User: A phenylalanine, set between a leucine and a methionine on a strand, marks the site I am looking at on a WYL domain-containing protein from Alphaproteobacteria. The binder is a nanobody.

Target sequence: MDNSRILEAIALRHCLGARYNKLALVLAPHVLYKRNDSFFIDAITITRDGQEPREPKVGSYNLAGLSDLEVLETTFQEHPLFNRMDPKYRDNTLFMIDAD

Starting design: EVQLVESGGGVVQPGGSLRLSCAASGFTVSDYNMYWYRQAAGIERELIASIFTEEFRWEVDSVKGRFTISRDNSENTMYLQMNSLRAEDTGLYYCATSNPREVLGRKVWGQGTLVTVSS

Predicted starting complex, target first:
């Protein structure tokens, strides 16, 4: 899988279109990190199958389950629900959106 | 103390090549995320390439295929190989680094090296 689209989306704060478990998602990816031998992103879900979720939350997505990646023109800001101090990111982060 | 020193900038003709170096001290380059930015006159500083831990790498579309980011862990140095240079590539080139394990994620910057592409 070409991970460059994920890195581009995080680096430029662009939303990312993807497919995960048969769902079409638009995500605001905040961090790429390693968990055991797998890579994950934590992202705010902007839409799920074209609809905004009722409850905003930070979702965790295994990169191996993501497909059909597309960097979108839409940008995002760091979401208040994203906790950059979460212990799961400690010593495991590969790349995180810049502070501000 | 984390420090970065850029070198390799200069004046070249369109179509020419340059190799920028970013010598690192105070950390091991393979453990940090490393970045190249450029700043043309009158424009905000622009991220153009990154190389991350685990050898993940990315170059912005405008330079993809012409610029290649790389690092040499034995020399503790990051490079930017710039080929097929164009006038619009003229600018001040900065390297930067961040520790992905630090919560605040603050960048440390080099002083910059000037690249001028003109006939």
């Amino acid at each position: 899988m070409d991970n460059s689209r994920i890195l581009e989306a995080i680096a430029l704060r662009h939303c990312l279109g993807a497919r995960y478990n048969k769902l079409a998602l638009v995500l605001a990816p905040h961090v790429l990190y390693k968990r055991n031998d797998s890579f994950f992103i934590d992202a705010i879900t902007i839409t799920r199958d074209g609809q905004e979720p009722r409850e905003p939350k930070v979702g965790s997505y295994n990169l191996a389950g993501l497909s059909d990646l597309e960097v979108l023109e839409t940008t995002f800001q760091e979401h208040p629900l994203f906790n950059r101090m979460d212990p799961k990111y400690r010593d495991n982060t590969l790349f995180m959106i810049d502070a501000d | 103390e984390v420090q970065l020193v850029e070198s390799g900038g200069g004046v070249v003709q369109p179509g020419g090549s340059l190799r920028l170096s970013c010598a690192a001290s105070g950390f091991t380059v393979s453990d940090y995320n490393m970045y190249w930015y450029r700043q043309a006159a009158g424009i905000e500083r622009e991220l153009i390439a990154s190389i991350f831990t685990e050898e993940f790498r990315w170059e912005v579309d405008s330079v993809k295929g012409r610029f290649t980011i790389s690092r040499d862990n034995s020399e503790n140095t990051m490079y930017l190989q710039m080929n097929s240079l164009r006038a619009e590539d003229t600018g001040l080139y900065y390297c930067a680094t961040s520790n992905p394990r630090e919560v605040l994620g603050r960048k440390v910057w080099g002083q910059g090296t000037l690249v001028t592409v003109s006939s």

How do the two meet?

Reply: Every structure and outcome here is computed, and nothing is measured. Numbering is sequential along each chain, with no antibody scheme. That phenylalanine is the target's F95, which forms a hydrophobic surface with L94 and the helix residue L7. The binder's CDR1 and CDR2 cover this surface, while CDR3 reaches target loop residues including M85 and D98.

User: The binder's F52, in CDR2, rests against target L7 and F95. What does F52I do?

Reply: Predicted binding is greatly improved, making this the best design so far. Isoleucine keeps both contacts and adds target L94. Elsewhere, the binder's E55 gains a backbone hydrogen bond to target N3 and its F56 reaches target L63, while its E54 leaves target F39 and L94. The smaller, branched side chain probably lets the loop settle more snugly.

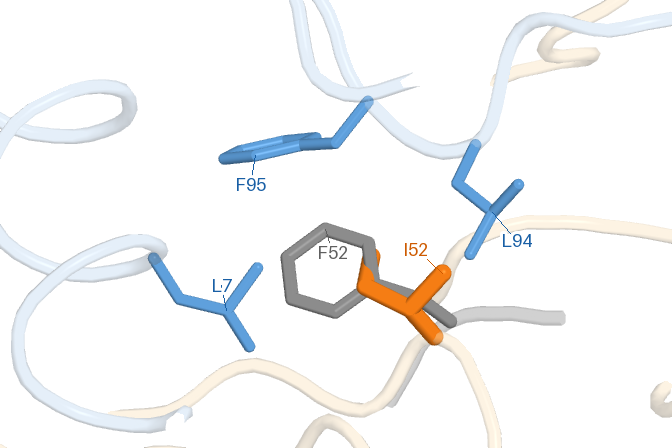
F52I beside target L7, L94 and F95, with the old side chain gray, the new one orange and target residues blue. Throughout, dashed lines are the polar contacts of just the one model drawn; some don't hold up in repeat predictions, and the text doesn't count them.

User: With F52I carried forward, what about V103Q? This CDR3 valine touches target R84 and M85, and its backbone hydrogen-bonds to R84.

Reply: Predicted binding is essentially unchanged, so valine stays. Glutamine keeps the backbone bond and the M85 contact, and trades packing against R84 for hydrogen bonds to the target backbone at R84 and D86. These may only repay the cost of taking an amide out of water.

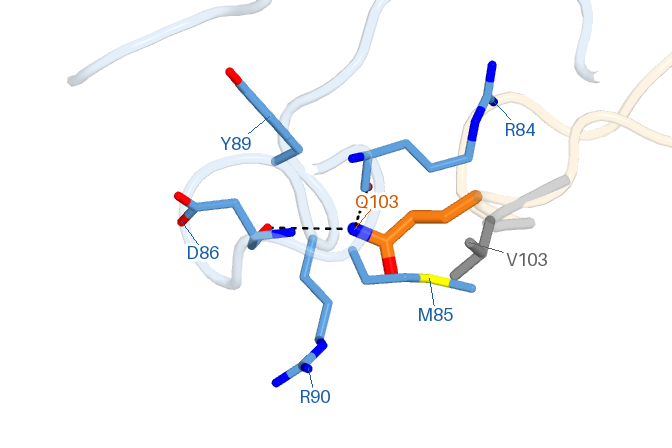
V103Q with target R84, M85, D86, Y89 and R90.

User: How does E55S/W58E fare? In CDR2, E55 has that backbone bond to target N3, while W58 lies along target S4, L7, E8 and L12 and hydrogen-bonds to E8.

Reply: It scores far below the best design so far, and no reliable binding arrangement emerges. Glutamate at 58 would remove hydrophobic surface and put a negative charge near target E8, though the effects of the two mutations cannot be separated.

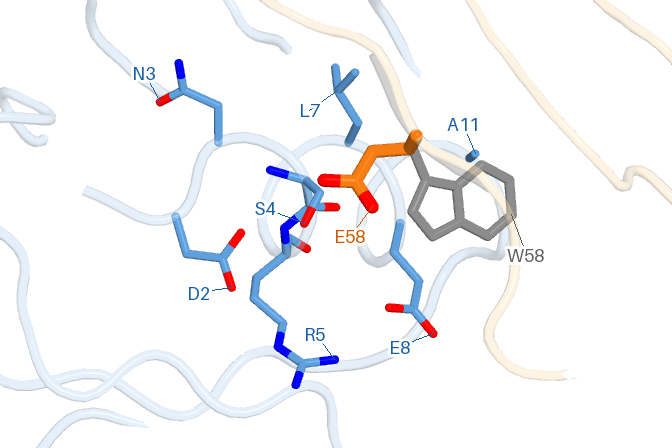
W58E laid onto the earlier design's pose, near target S4, L7, E8 and A11.

User: In CDR1, N33 hydrogen-bonds to the backbone of target L94. What happens with N33F?

Reply: This is a much poorer predicted binder, with no dependable placement on the target. A phenyl ring cannot make that hydrogen bond, and it may also crowd the strand.

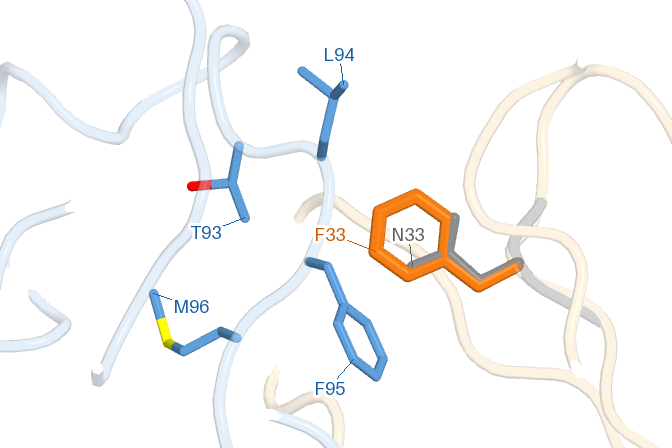
N33F laid onto the earlier design's pose, beside target T93, L94, F95 and M96.

User: And F56M? The binder's F56 sits among target N3, L7, L32, F39, L63 and L94.

Reply: Predicted binding is sharply reduced, and the geometry of the complex becomes uncertain. Methionine is hydrophobic too, but its thin, flexible chain probably cannot fill this pocket as a rigid ring does.

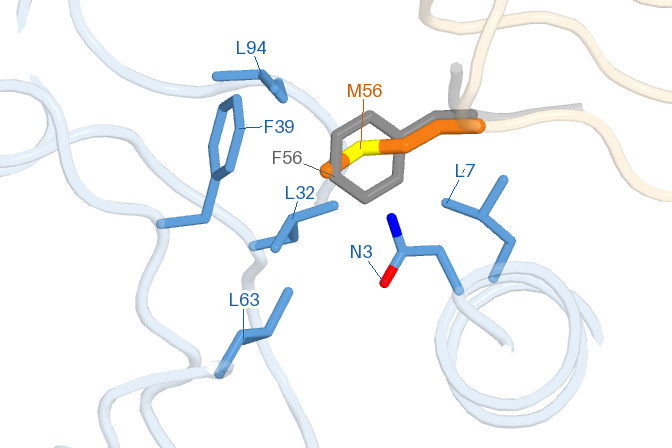
F56M among target N3, L7, L32, F39, L63 and L94.

User: Back at the binder asparagine that bonds to target L94, how does N33W do?

Reply: It scores far below the best design so far and has no settled pose. Tryptophan can donate a hydrogen bond, but it is presumably too bulky to do so where the small amide fits.

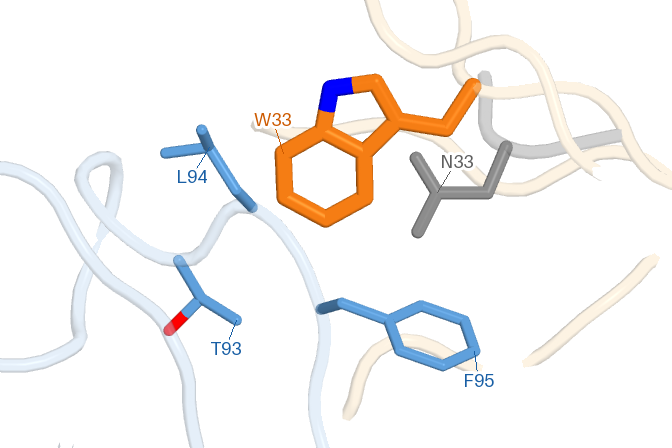
N33W next to target T93, L94 and F95.

User: K107 in CDR3 forms a salt bridge with target D98. What is the effect of K107Y?

Reply: The design is a far poorer predicted binder, and its position on the target is unclear. Tyrosine has no positive charge to offer the aspartate, so losing the ion pair is the likely cause.

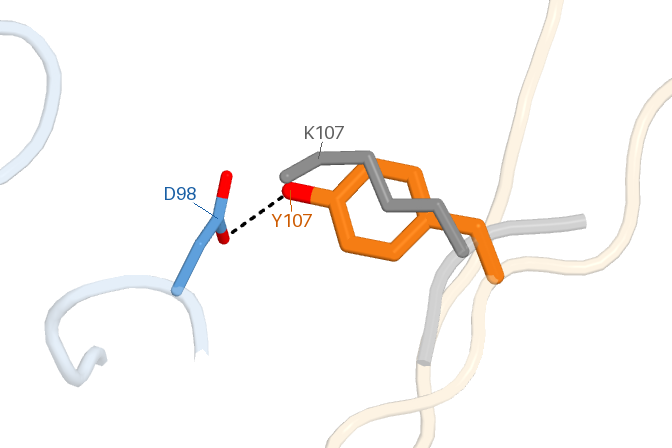
K107Y with target D98.

User: What about E59Y, at a CDR2 position with no steady contact with the target?

Reply: Predicted binding is greatly reduced, with no trustworthy model of the complex. The contacts do not explain this result.

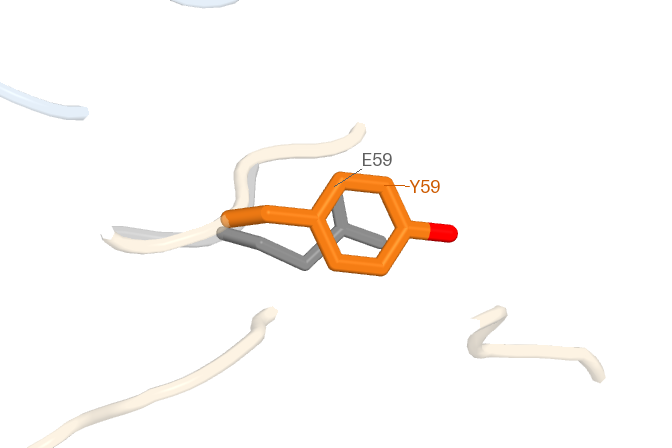
E59Y, with no target residue close enough to be drawn.

User: Suppose N33L/V103Q come together, replacing the asparagine that bonds to target L94 and the valine against target R84 and M85.

Reply: The pair scores far below the best design so far and cannot be placed with confidence. Since V103Q alone makes little difference, suspicion falls on N33L. Leucine is close to asparagine in size, which suggests that the polar amide matters as well as compactness.

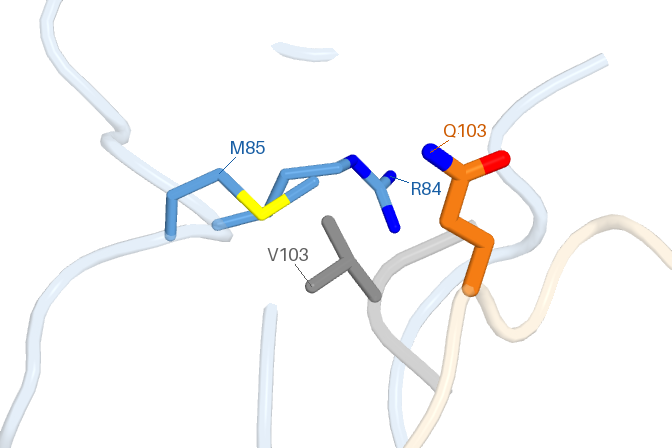
V103Q, from the paired mutations, with target R84 and M85.

User: The binder's E55 bonds to target N3 through its backbone. Where does E55Y land?

Reply: It is a much poorer predicted binder, without a well-defined pose. Tyrosine could in principle keep a backbone bond, so that contact is no clear explanation. The lost charge or added bulk may disturb the loop.

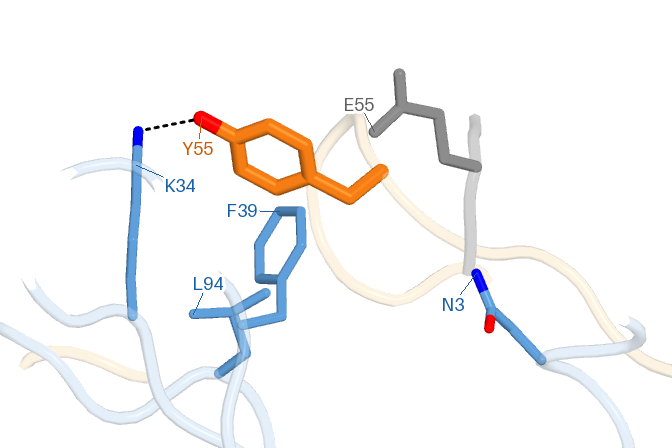
E55Y near target N3, K34, F39 and L94.

User: What does W58L do to the binder? The tryptophan covers target S4, L7, E8 and L12, with a hydrogen bond to E8.

Reply: Predicted binding is greatly improved, and W58L joins F52I in the best design so far. Leucine still touches target S4, L7 and E8, but gives up L12 and the hydrogen bond. A compact aliphatic side chain seems to fit this helix well enough to outweigh those losses.

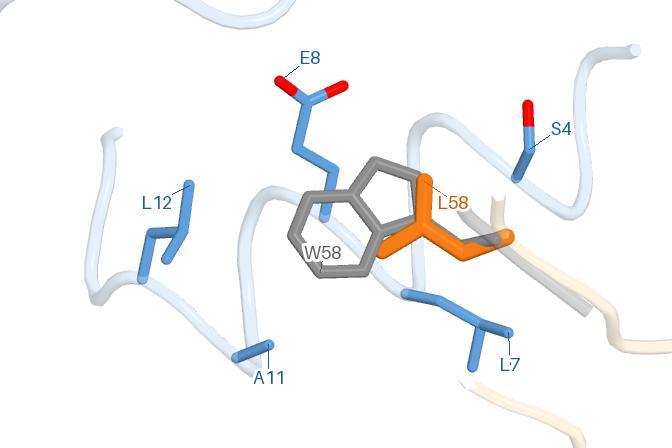
W58L against target S4, L7, E8, A11 and L12.

User: On that background, consider I52Y. The binder's isoleucine contacts target L7, L94 and F95.

Reply: This design scores far below the best design so far. Tyrosine retains only target L94, and the binder's V103 loses its backbone bond to target R84. Together with the phenylalanine result, this suggests that aromatic rings fit poorly here.

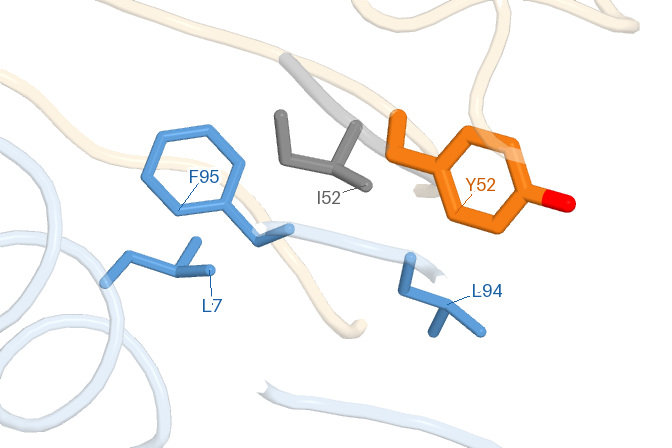
I52Y with target L7, L94 and F95.

User: V29 in CDR1 has no consistent contact with the target. Does V29L matter?

Reply: It leaves predicted binding about the same, and valine is kept. Leucine makes no lasting contact either, as might be expected for a conservative swap outside the interface.

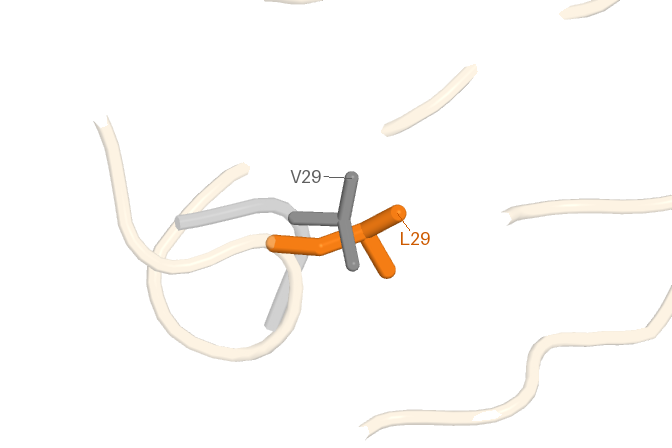
V29L, with no target residue near enough to show.

User: How about R57I/G105N? R57 in CDR2 only grazes target S4 and L7, and G105 in CDR3 has no regular partner on the target.

Reply: The pair scores above the best design so far, and both mutations are carried forward. The binder's I57 still just brushes the same residues, but its N105 hydrogen-bonds to target D98 and the backbone of target M96. Its L104 also gains a backbone-to-backbone bond with target A99. Firmer anchoring of CDR3 is a plausible reason, though neither mutation is tested alone.

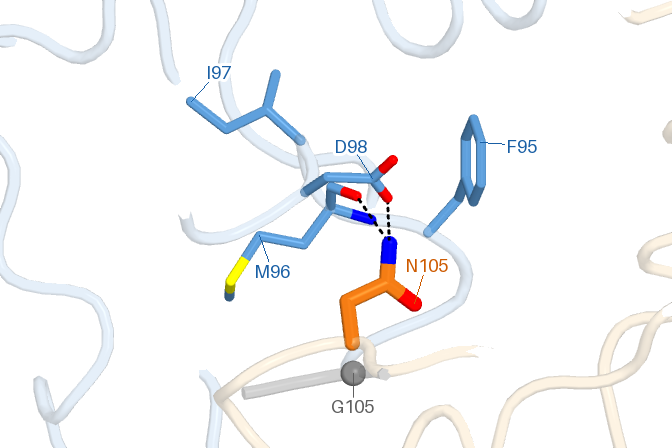
G105N alongside target F95, M96, I97 and D98.

User: Y35 in CDR1 leans on target F95. What comes of Y35V?

Reply: Predicted binding is strongly reduced. Valine makes no steady contact, and the binder's L104 loses both its backbone bond and its packing with target A99. Valine is probably too short to reach the phenylalanine, and the tyrosine may also help support CDR3.

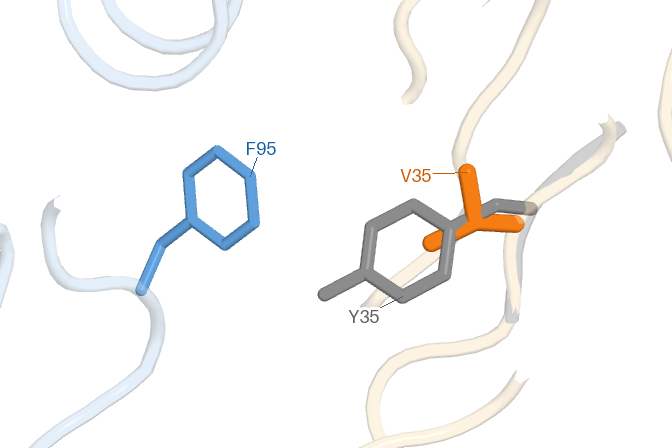
Y35V with target F95.

User: And I57T/P100E? The binder's I57 lightly touches target S4 and L7, while its P100, in CDR3, skims target T93 and L94.

Reply: That makes a far poorer predicted binder. Threonine remains at the fringe and glutamate packs against target L94 and F95, but the binder's L104 loses its hold on target A99, and its N105 no longer bonds to target D98. Replacing a rigid proline with a charge beside hydrophobic residues may unsettle CDR3, although I57T could contribute.

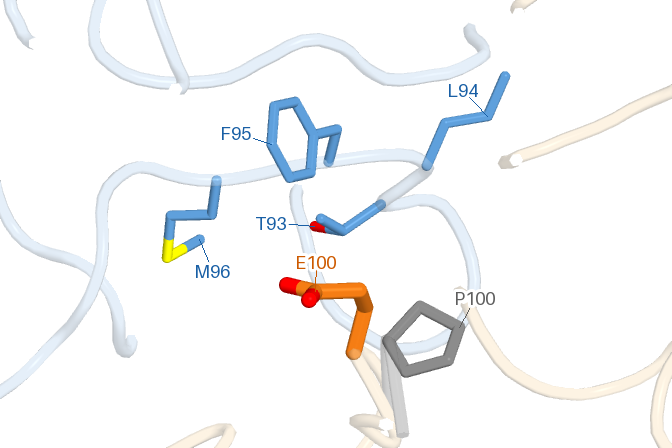
P100E beside target T93, L94, F95 and M96.

User: The binder's L58 sits against target S4, L7 and E8. How does L58F compare?

Reply: It scores below the best design so far. Phenylalanine keeps target L7 and E8 but loses S4. As with tryptophan, a flat ring appears to match this helix less well than leucine does.

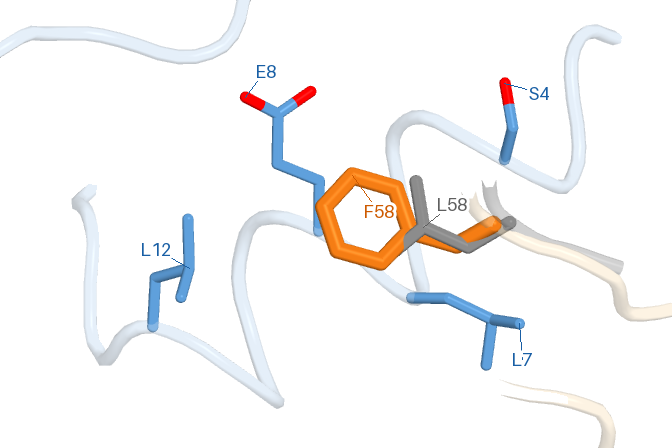
L58F against target S4, L7, E8 and L12.

User: Which design comes out best overall?

Reply: The one carrying F52I/R57I/W58L/G105N, which is a far better predicted binder than the start.

Its sequence: EVQLVESGGGVVQPGGSLRLSCAASGFTVSDYNMYWYRQAAGIERELIASIITEEFILEVDSVKGRFTISRDNSENTMYLQMNSLRAEDTGLYYCATSNPREVLNRKVWGQGTLVTVSS

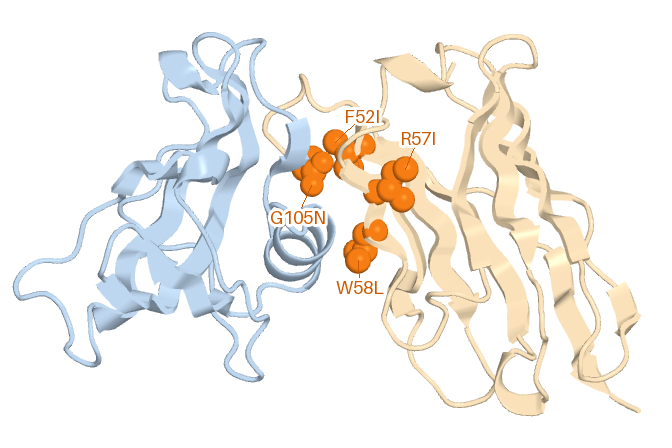
The whole final complex, with the target pale blue, the binder pale orange and side chains that differ from the start as orange spheres.

User: What does this target want from a binder?

Reply: The predictions favor hydrophobic side chains of particular shapes. On the binder, that means isoleucine at 52 against target L7, L94 and F95, leucine at 58 along the helix, phenylalanine at 56 in the pocket lined by target L32, F39 and L63, and tyrosine at 35 against target F95.

Around that core they favor polar anchors: the binder's N33 on the backbone of target L94, and its K107 paired with target D98. Asparagine at binder position 105, favored together with isoleucine at 57, adds bonds to target M96 and D98.

They argue against aromatic rings at binder positions 52 and 58, hydrophobic replacements at 33, methionine at 56, valine at 35, and tyrosine at 55, 59 or 107. Glutamate at 58 or 100 also looks worth avoiding, though each is seen only alongside another mutation.